Researcher: The target is a TonB C-terminal domain-containing protein from Pseudomonadota, possibly just one domain of it: MNNPAPDYPRLSKRLREEGVVVLELVVHKDGSVSQVEVQRSSGYPRLDKAALAAVRNWRYVPATRNGEAIDYRYRQPIEFSLTRAQQ

The starting binder is a nanobody: QVQLQESGGGLVQAGGSLRLSCAASGTISDFYLMGWYRQAPGKQREWVAGILYDGVSFYADFVKGRFTISRDNAKNTVFLQMNSLKPEDTAVYYCNRSPGPTSDSRGPWGKGTQVTVSS

Where is the site?

Modeller: It spans target strands bearing Val22 and the stretch from Tyr72 to Glu79, plus loop regions at the N-terminus, from Trp58 to Arg65 and at the C-terminus. Numbering is sequential along each chain, not an antibody scheme. Every structure and outcome here is computed, not measured.

Researcher: Characterise the effect of L52R, in the nanobody's CDR2, on binding.

Modeller: Unfavourable: predicted binding suffers. The mutation replaces a hydrophobic side chain with a long, positive one. Neither this variant nor the start is docked reliably, so the comparison is tentative.

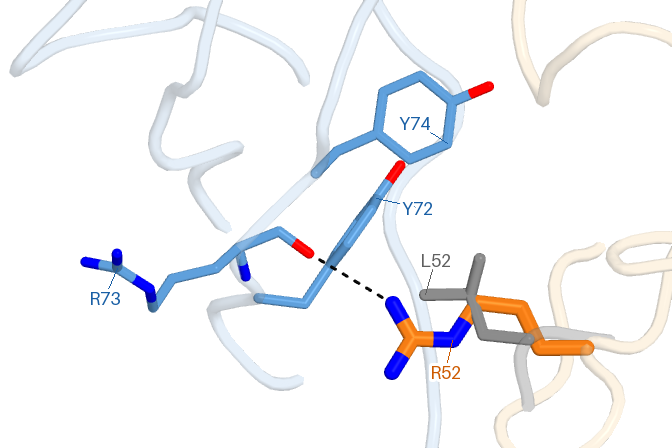
L52R near target Tyr72, Arg73 and Tyr74, with the old side chain gray, the new one orange and target residues blue. Each close-up shows one of several predicted models, with close polar atoms joined by dashes; the text counts only contacts that most of the models share.

Researcher: Does F58L, also in CDR2, raise, lower or preserve binding?

Modeller: Lowers it, in the prediction. Leucine stays hydrophobic but gives up the aromatic ring. Placement remains uncertain, so no particular contact can be blamed.

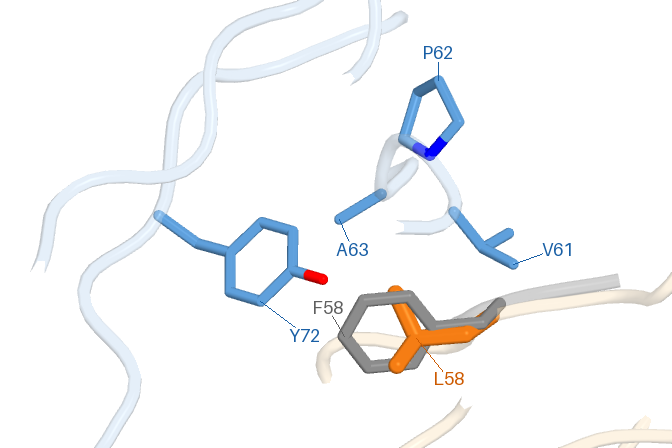
F58L near target Val61, Pro62, Ala63 and Tyr72.

Researcher: Does D54M make it bind better?

Modeller: No, it is predicted to bind worse. CDR2 loses a negative charge and gains a greasy side chain, again without a dependable binding mode.

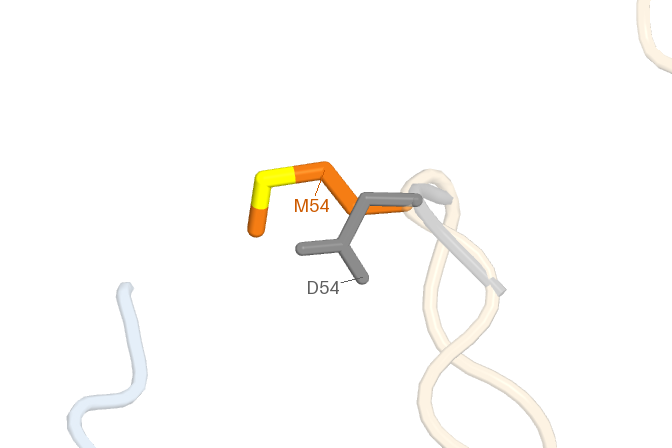
D54M, with no target residue close enough to draw.

Researcher: What is the effect of S57W?

Modeller: Unfavourable: modelled binding drops. A bulky indole replaces a small hydroxyl-bearing side chain in CDR2, but the docking is too doubtful to show why that matters.

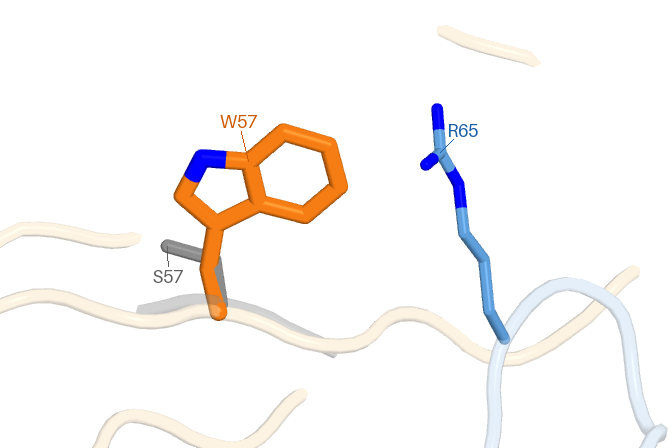
S57W near target Arg65.

Researcher: Which way does R106E, in CDR3, move binding?

Modeller: It lowers predicted binding. The charge reversal leaves the nanobody's position unresolved, and the start remains the baseline.

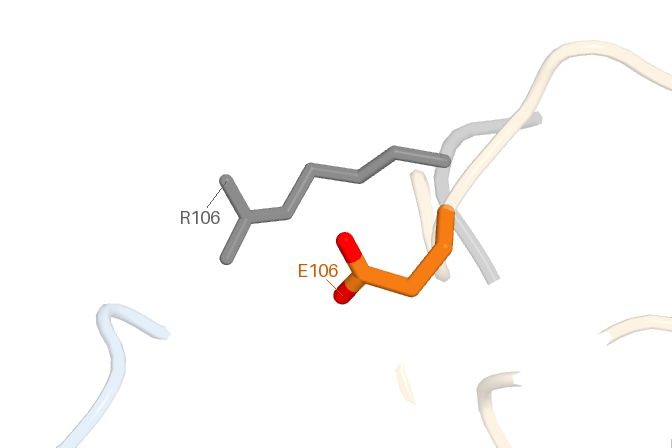
R106E, with no target residue close enough to draw.

Researcher: Does S57T improve binding?

Modeller: Yes, predicted binding goes up sharply, and a well-defined complex appears. Binder Thr57 hydrogen-bonds with target Thr64 through both backbone and side chain. Threonine keeps serine's hydroxyl, which tryptophan lacks, and its branching favours an extended backbone, which may help the two chains pair. This variant becomes the baseline.

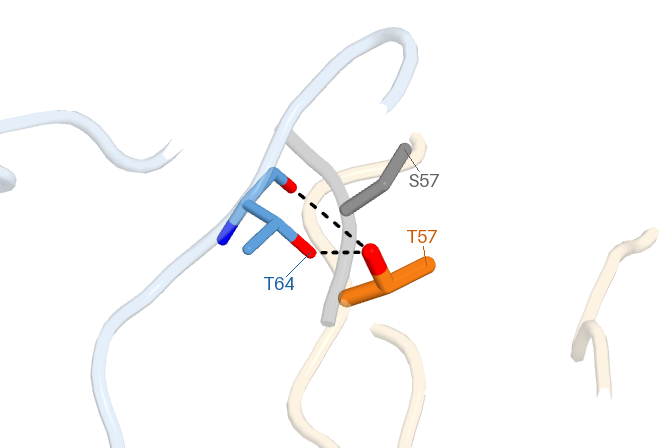
S57T beside target Thr64.

Researcher: Characterise R106G on that baseline.

Modeller: Strongly unfavourable: predicted binding suffers and the docking becomes unreliable. Binder Arg106 only grazes target Arg84, so its contacts don't explain so large a loss.

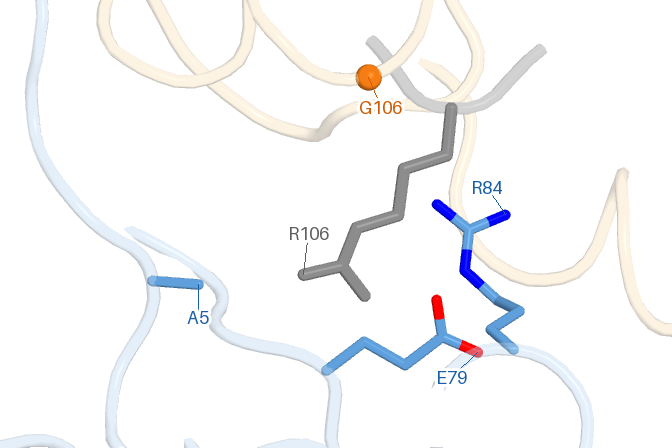
R106G near target Ala5, Glu79 and Arg84.

Researcher: Does G55H, in CDR2, raise, lower or preserve binding?

Modeller: Lowers it greatly, by prediction, leaving no trustworthy placement. Binder Gly55 has no consistent contact with the target. Glycine permits tight turns, so histidine may distort the loop leading to Thr57.

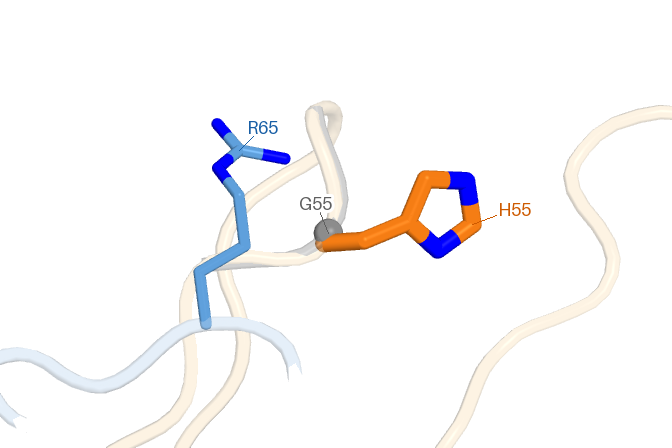
G55H near target Arg65.

Researcher: Does R106F bind better?

Modeller: No, it is predicted to bind much worse, and the complex loses definition. Glutamate, glycine and phenylalanine all fare worse than arginine here. Its positive charge may matter, though its slight brush with target Arg84 doesn't show how.

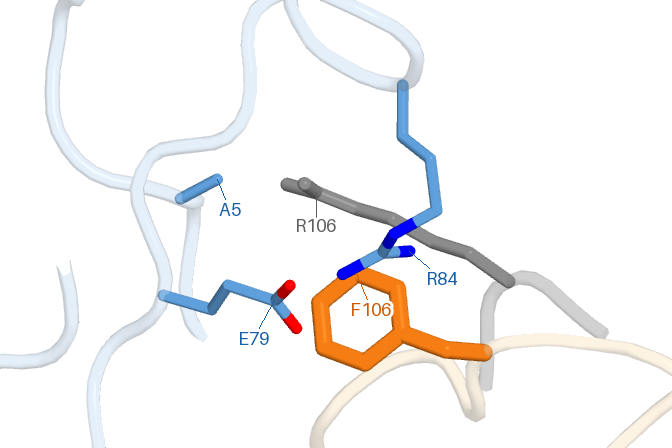
R106F near target Ala5, Glu79 and Arg84.

Researcher: What is the effect of S103T, in CDR3?

Modeller: Neutral: predicted binding is essentially unaltered. Serine and threonine both just skim target Trp58, so the extra methyl seems to find little to do. The baseline keeps serine.

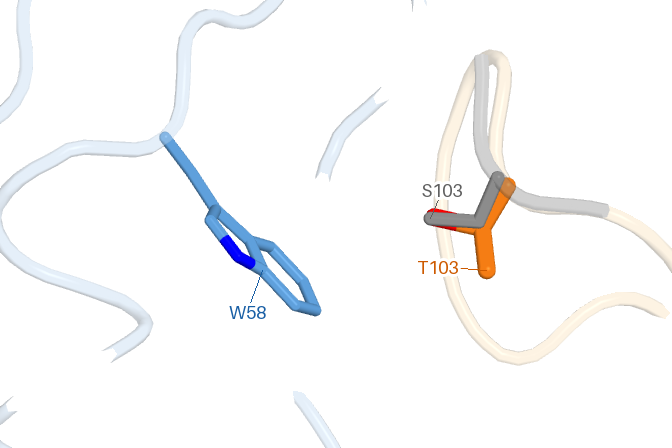
S103T near target Trp58.

Researcher: Which way does D54E move binding?

Modeller: It lowers modelled binding substantially. Binder Asp54 forms a salt bridge with target Arg65 and a hydrogen bond to target Tyr72; glutamate keeps only the latter. Binder Phe31 also loses its packing on target Val22, Arg75 and Pro77, although binder Thr102 gains contact with target Tyr60. The charge is unchanged, so the extra length probably shifts the fit.

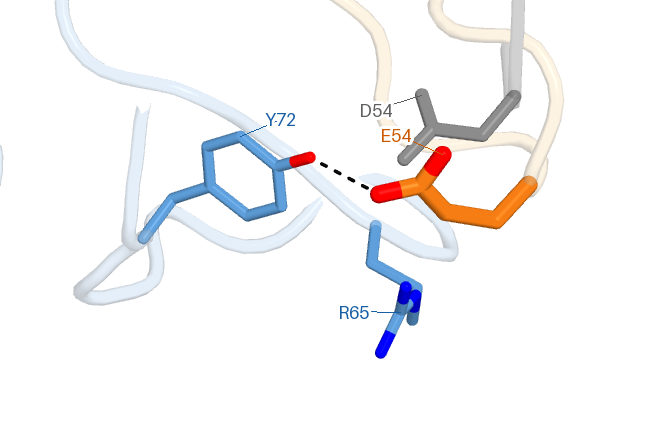
D54E beside target Arg65 and Tyr72.

Researcher: Does F31L, in CDR1, improve binding?

Modeller: Yes, predicted binding goes up. Phenylalanine rests against target Val22, Arg75 and Pro77. Leucine keeps the first two, and binder Thr102 gains a hydrogen bond to target Asn3. A smaller hydrophobic side chain may let the nanobody seat better. The baseline now carries S57T and F31L.

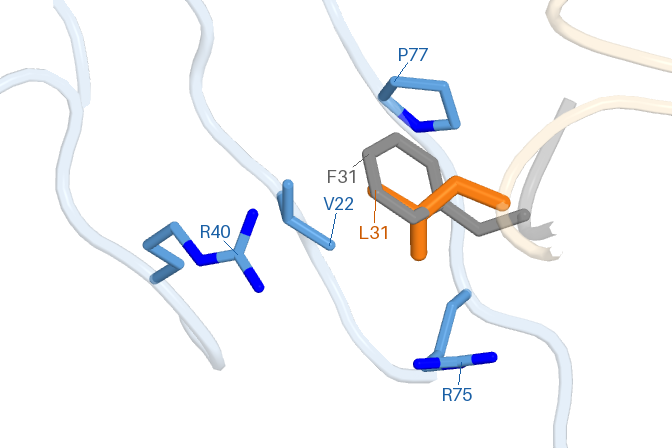
F31L among target Val22, Arg40, Arg75 and Pro77.

Researcher: Characterise L31G.

Modeller: Unfavourable: computed binding suffers. Glycine has no side chain to replace leucine's packing on target Val22 and Arg75. This spot apparently needs some hydrophobic bulk.

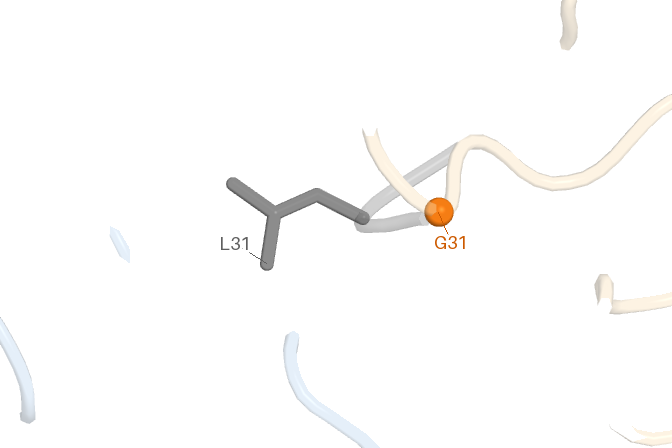
L31G, with no target residue close enough to draw.

Researcher: Does Y32F, next door, raise, lower or preserve binding?

Modeller: Lowers it steeply, in the prediction. Binder Tyr32 lies against target Pro77, whereas phenylalanine holds no lasting contact. Binder Leu31 also comes off target Val22, and binder Thr102 off target Met1. Only a hydroxyl is removed, so it may help position the ring, though no hydrogen bond from it to the target is evident.

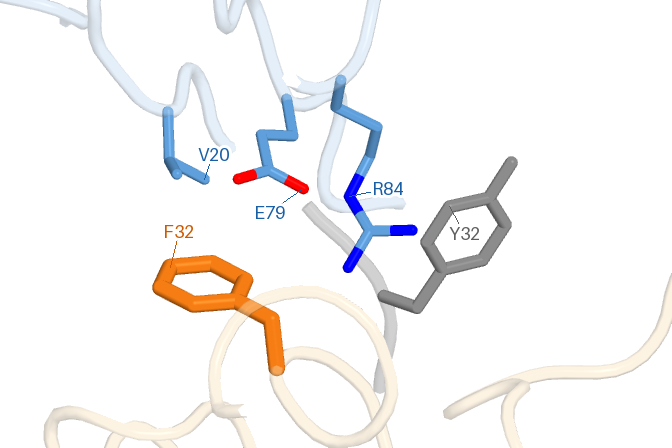
Y32F near target Val20, Glu79 and Arg84.

Researcher: Does F58K bind better?

Modeller: No, it is predicted to bind far worse, with no reliable docking. Binder Phe58 nestles against target Val61, Pro62, Ala63 and Tyr74. That largely nonpolar patch probably accommodates a charged, flexible lysine poorly.

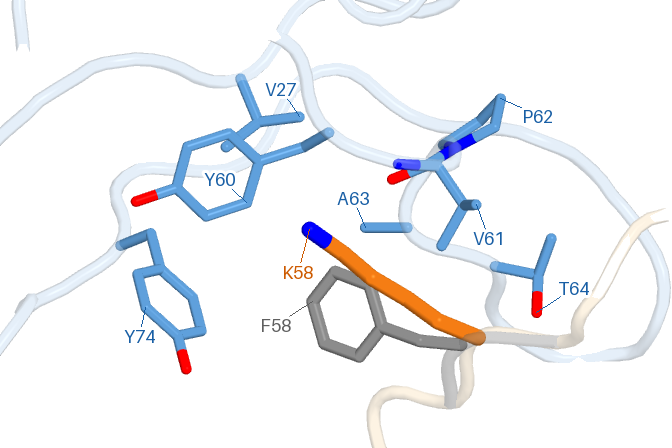
F58K near target Val61, Pro62, Ala63 and Tyr74.

Researcher: What is the effect of F58Y?

Modeller: Strongly unfavourable for predicted binding. Tyrosine still meets target Pro62, Ala63 and Tyr74 but loses Val61, and binder Asp54 loses a backbone hydrogen bond to target Arg65. Binder Leu31 gains packing on target Pro77, and binder Arg97 a salt bridge with target Glu79, without making up the loss. Taken with leucine and lysine, this suggests the patch suits a plain aromatic ring.

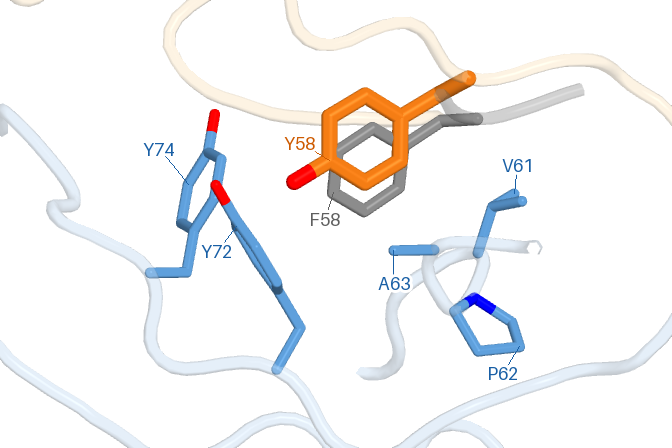
F58Y among target Val61, Pro62, Ala63, Tyr72 and Tyr74.

Researcher: Which way does D30S, in CDR1, move binding?

Modeller: It lowers expected binding. Binder Asp30 forms a salt bridge with target Arg75, while uncharged serine keeps no stable contact. The lost charge pair is the likely cause.

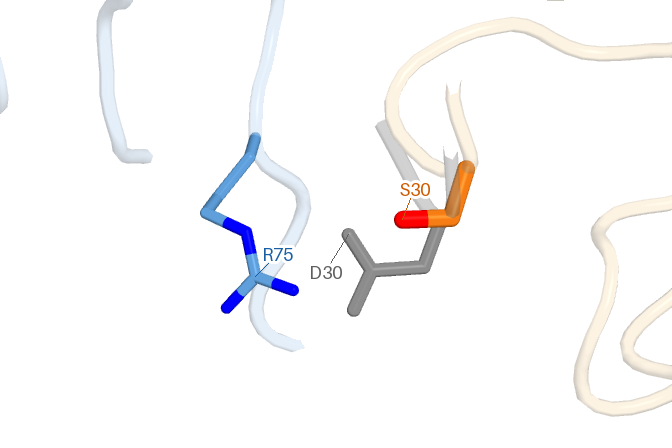
D30S beside target Arg75.

Researcher: Does L31I improve binding?

Modeller: No, predicted binding stays about the same. Isoleucine keeps target Arg75 and trades Val22 for Pro77, while binder Thr102 loses its contacts with target Met1 and Asn3. Either medium-sized aliphatic side chain seems to serve, and the baseline keeps leucine.

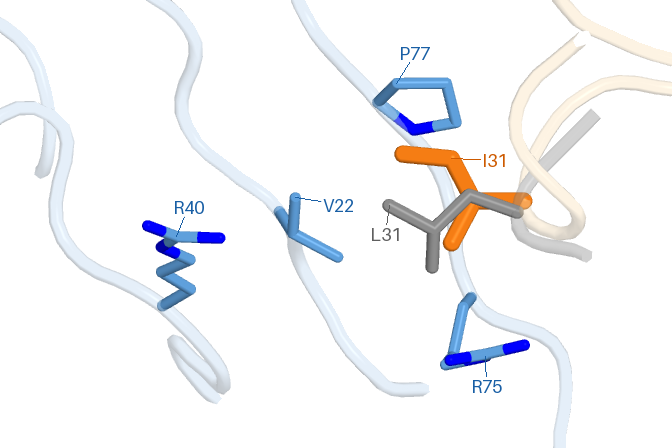
L31I among target Val22, Arg40, Arg75 and Pro77.

Researcher: Characterise G100R, in CDR3.

Modeller: Favourable: predicted binding improves. Glycine makes only glancing contact with target Tyr74 and Gln76. Arginine packs against target Trp58 and Gln76 and hydrogen-bonds to the backbone of target Asn3 and Gln87. Binder Leu31 also picks up target Pro77, while binder Thr102 lets go of target Met1 and Asn3. Arginine's long stem and polar tip plausibly use space that glycine leaves empty. The mutation is kept.

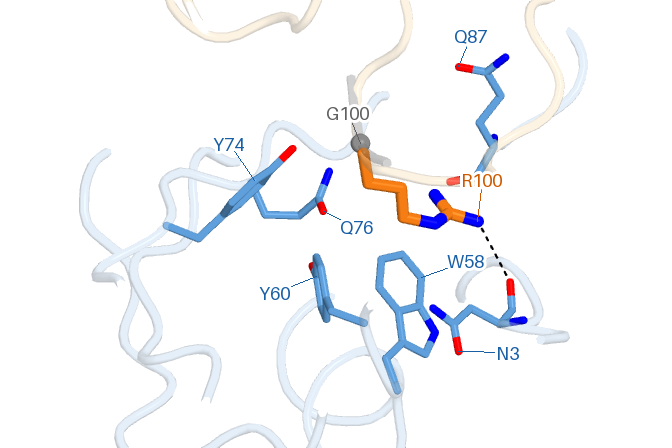
G100R among target Asn3, Trp58, Tyr60, Tyr74, Gln76 and Gln87.

Researcher: Which design is best overall?

Modeller: The one combining F31L, S57T and G100R, which has a confidently modelled interface and is predicted to bind far better than the start: QVQLQESGGGLVQAGGSLRLSCAASGTISDLYLMGWYRQAPGKQREWVAGILYDGVTFYADFVKGRFTISRDNAKNTVFLQMNSLKPEDTAVYYCNRSPRPTSDSRGPWGKGTQVTVSS

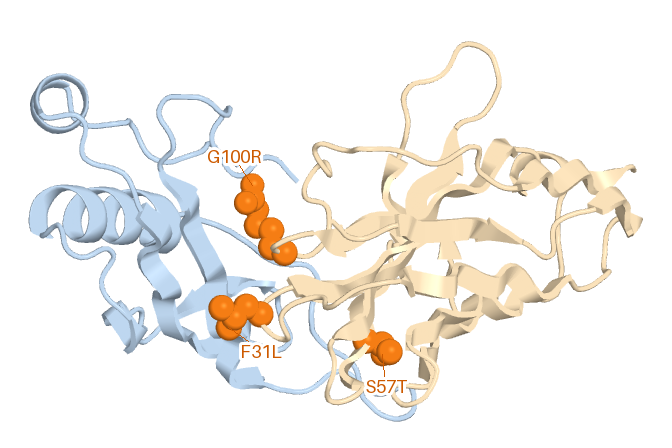
The final complex, with the target pale blue, the binder pale orange and side chains that differ from the start as orange spheres.

Researcher: What does this target want from a binder?

Modeller: In CDR2, the predictions favour threonine at 57 to pair with target Thr64, and phenylalanine at 58 on the patch formed by target Val61, Pro62, Ala63 and Tyr74. They also favour glycine at 55 and a short acid at 54, which in the final design hydrogen-bonds to target Tyr72. Binder Leu52 and Val56, with framework Trp47, supply the surrounding hydrophobic packing.

In CDR1, they favour aspartate at 30 opposite target Arg75, leucine or isoleucine at 31, and tyrosine at 32 against target Pro77. In CDR3, they favour arginine at 100, reaching target Trp58 and nearby backbone, between Pro99 and Pro101, which also contact the target. Arg106 is best retained, even though it sits near the like charge of target Arg84.

The predictions argue against adding polarity at binder position 58, replacing Gly55 with histidine, stripping the side chain from 31 or removing the charge at 30. Even conservative mutations need care: lengthening Asp54 or removing the hydroxyl of Tyr32 carries a large predicted cost.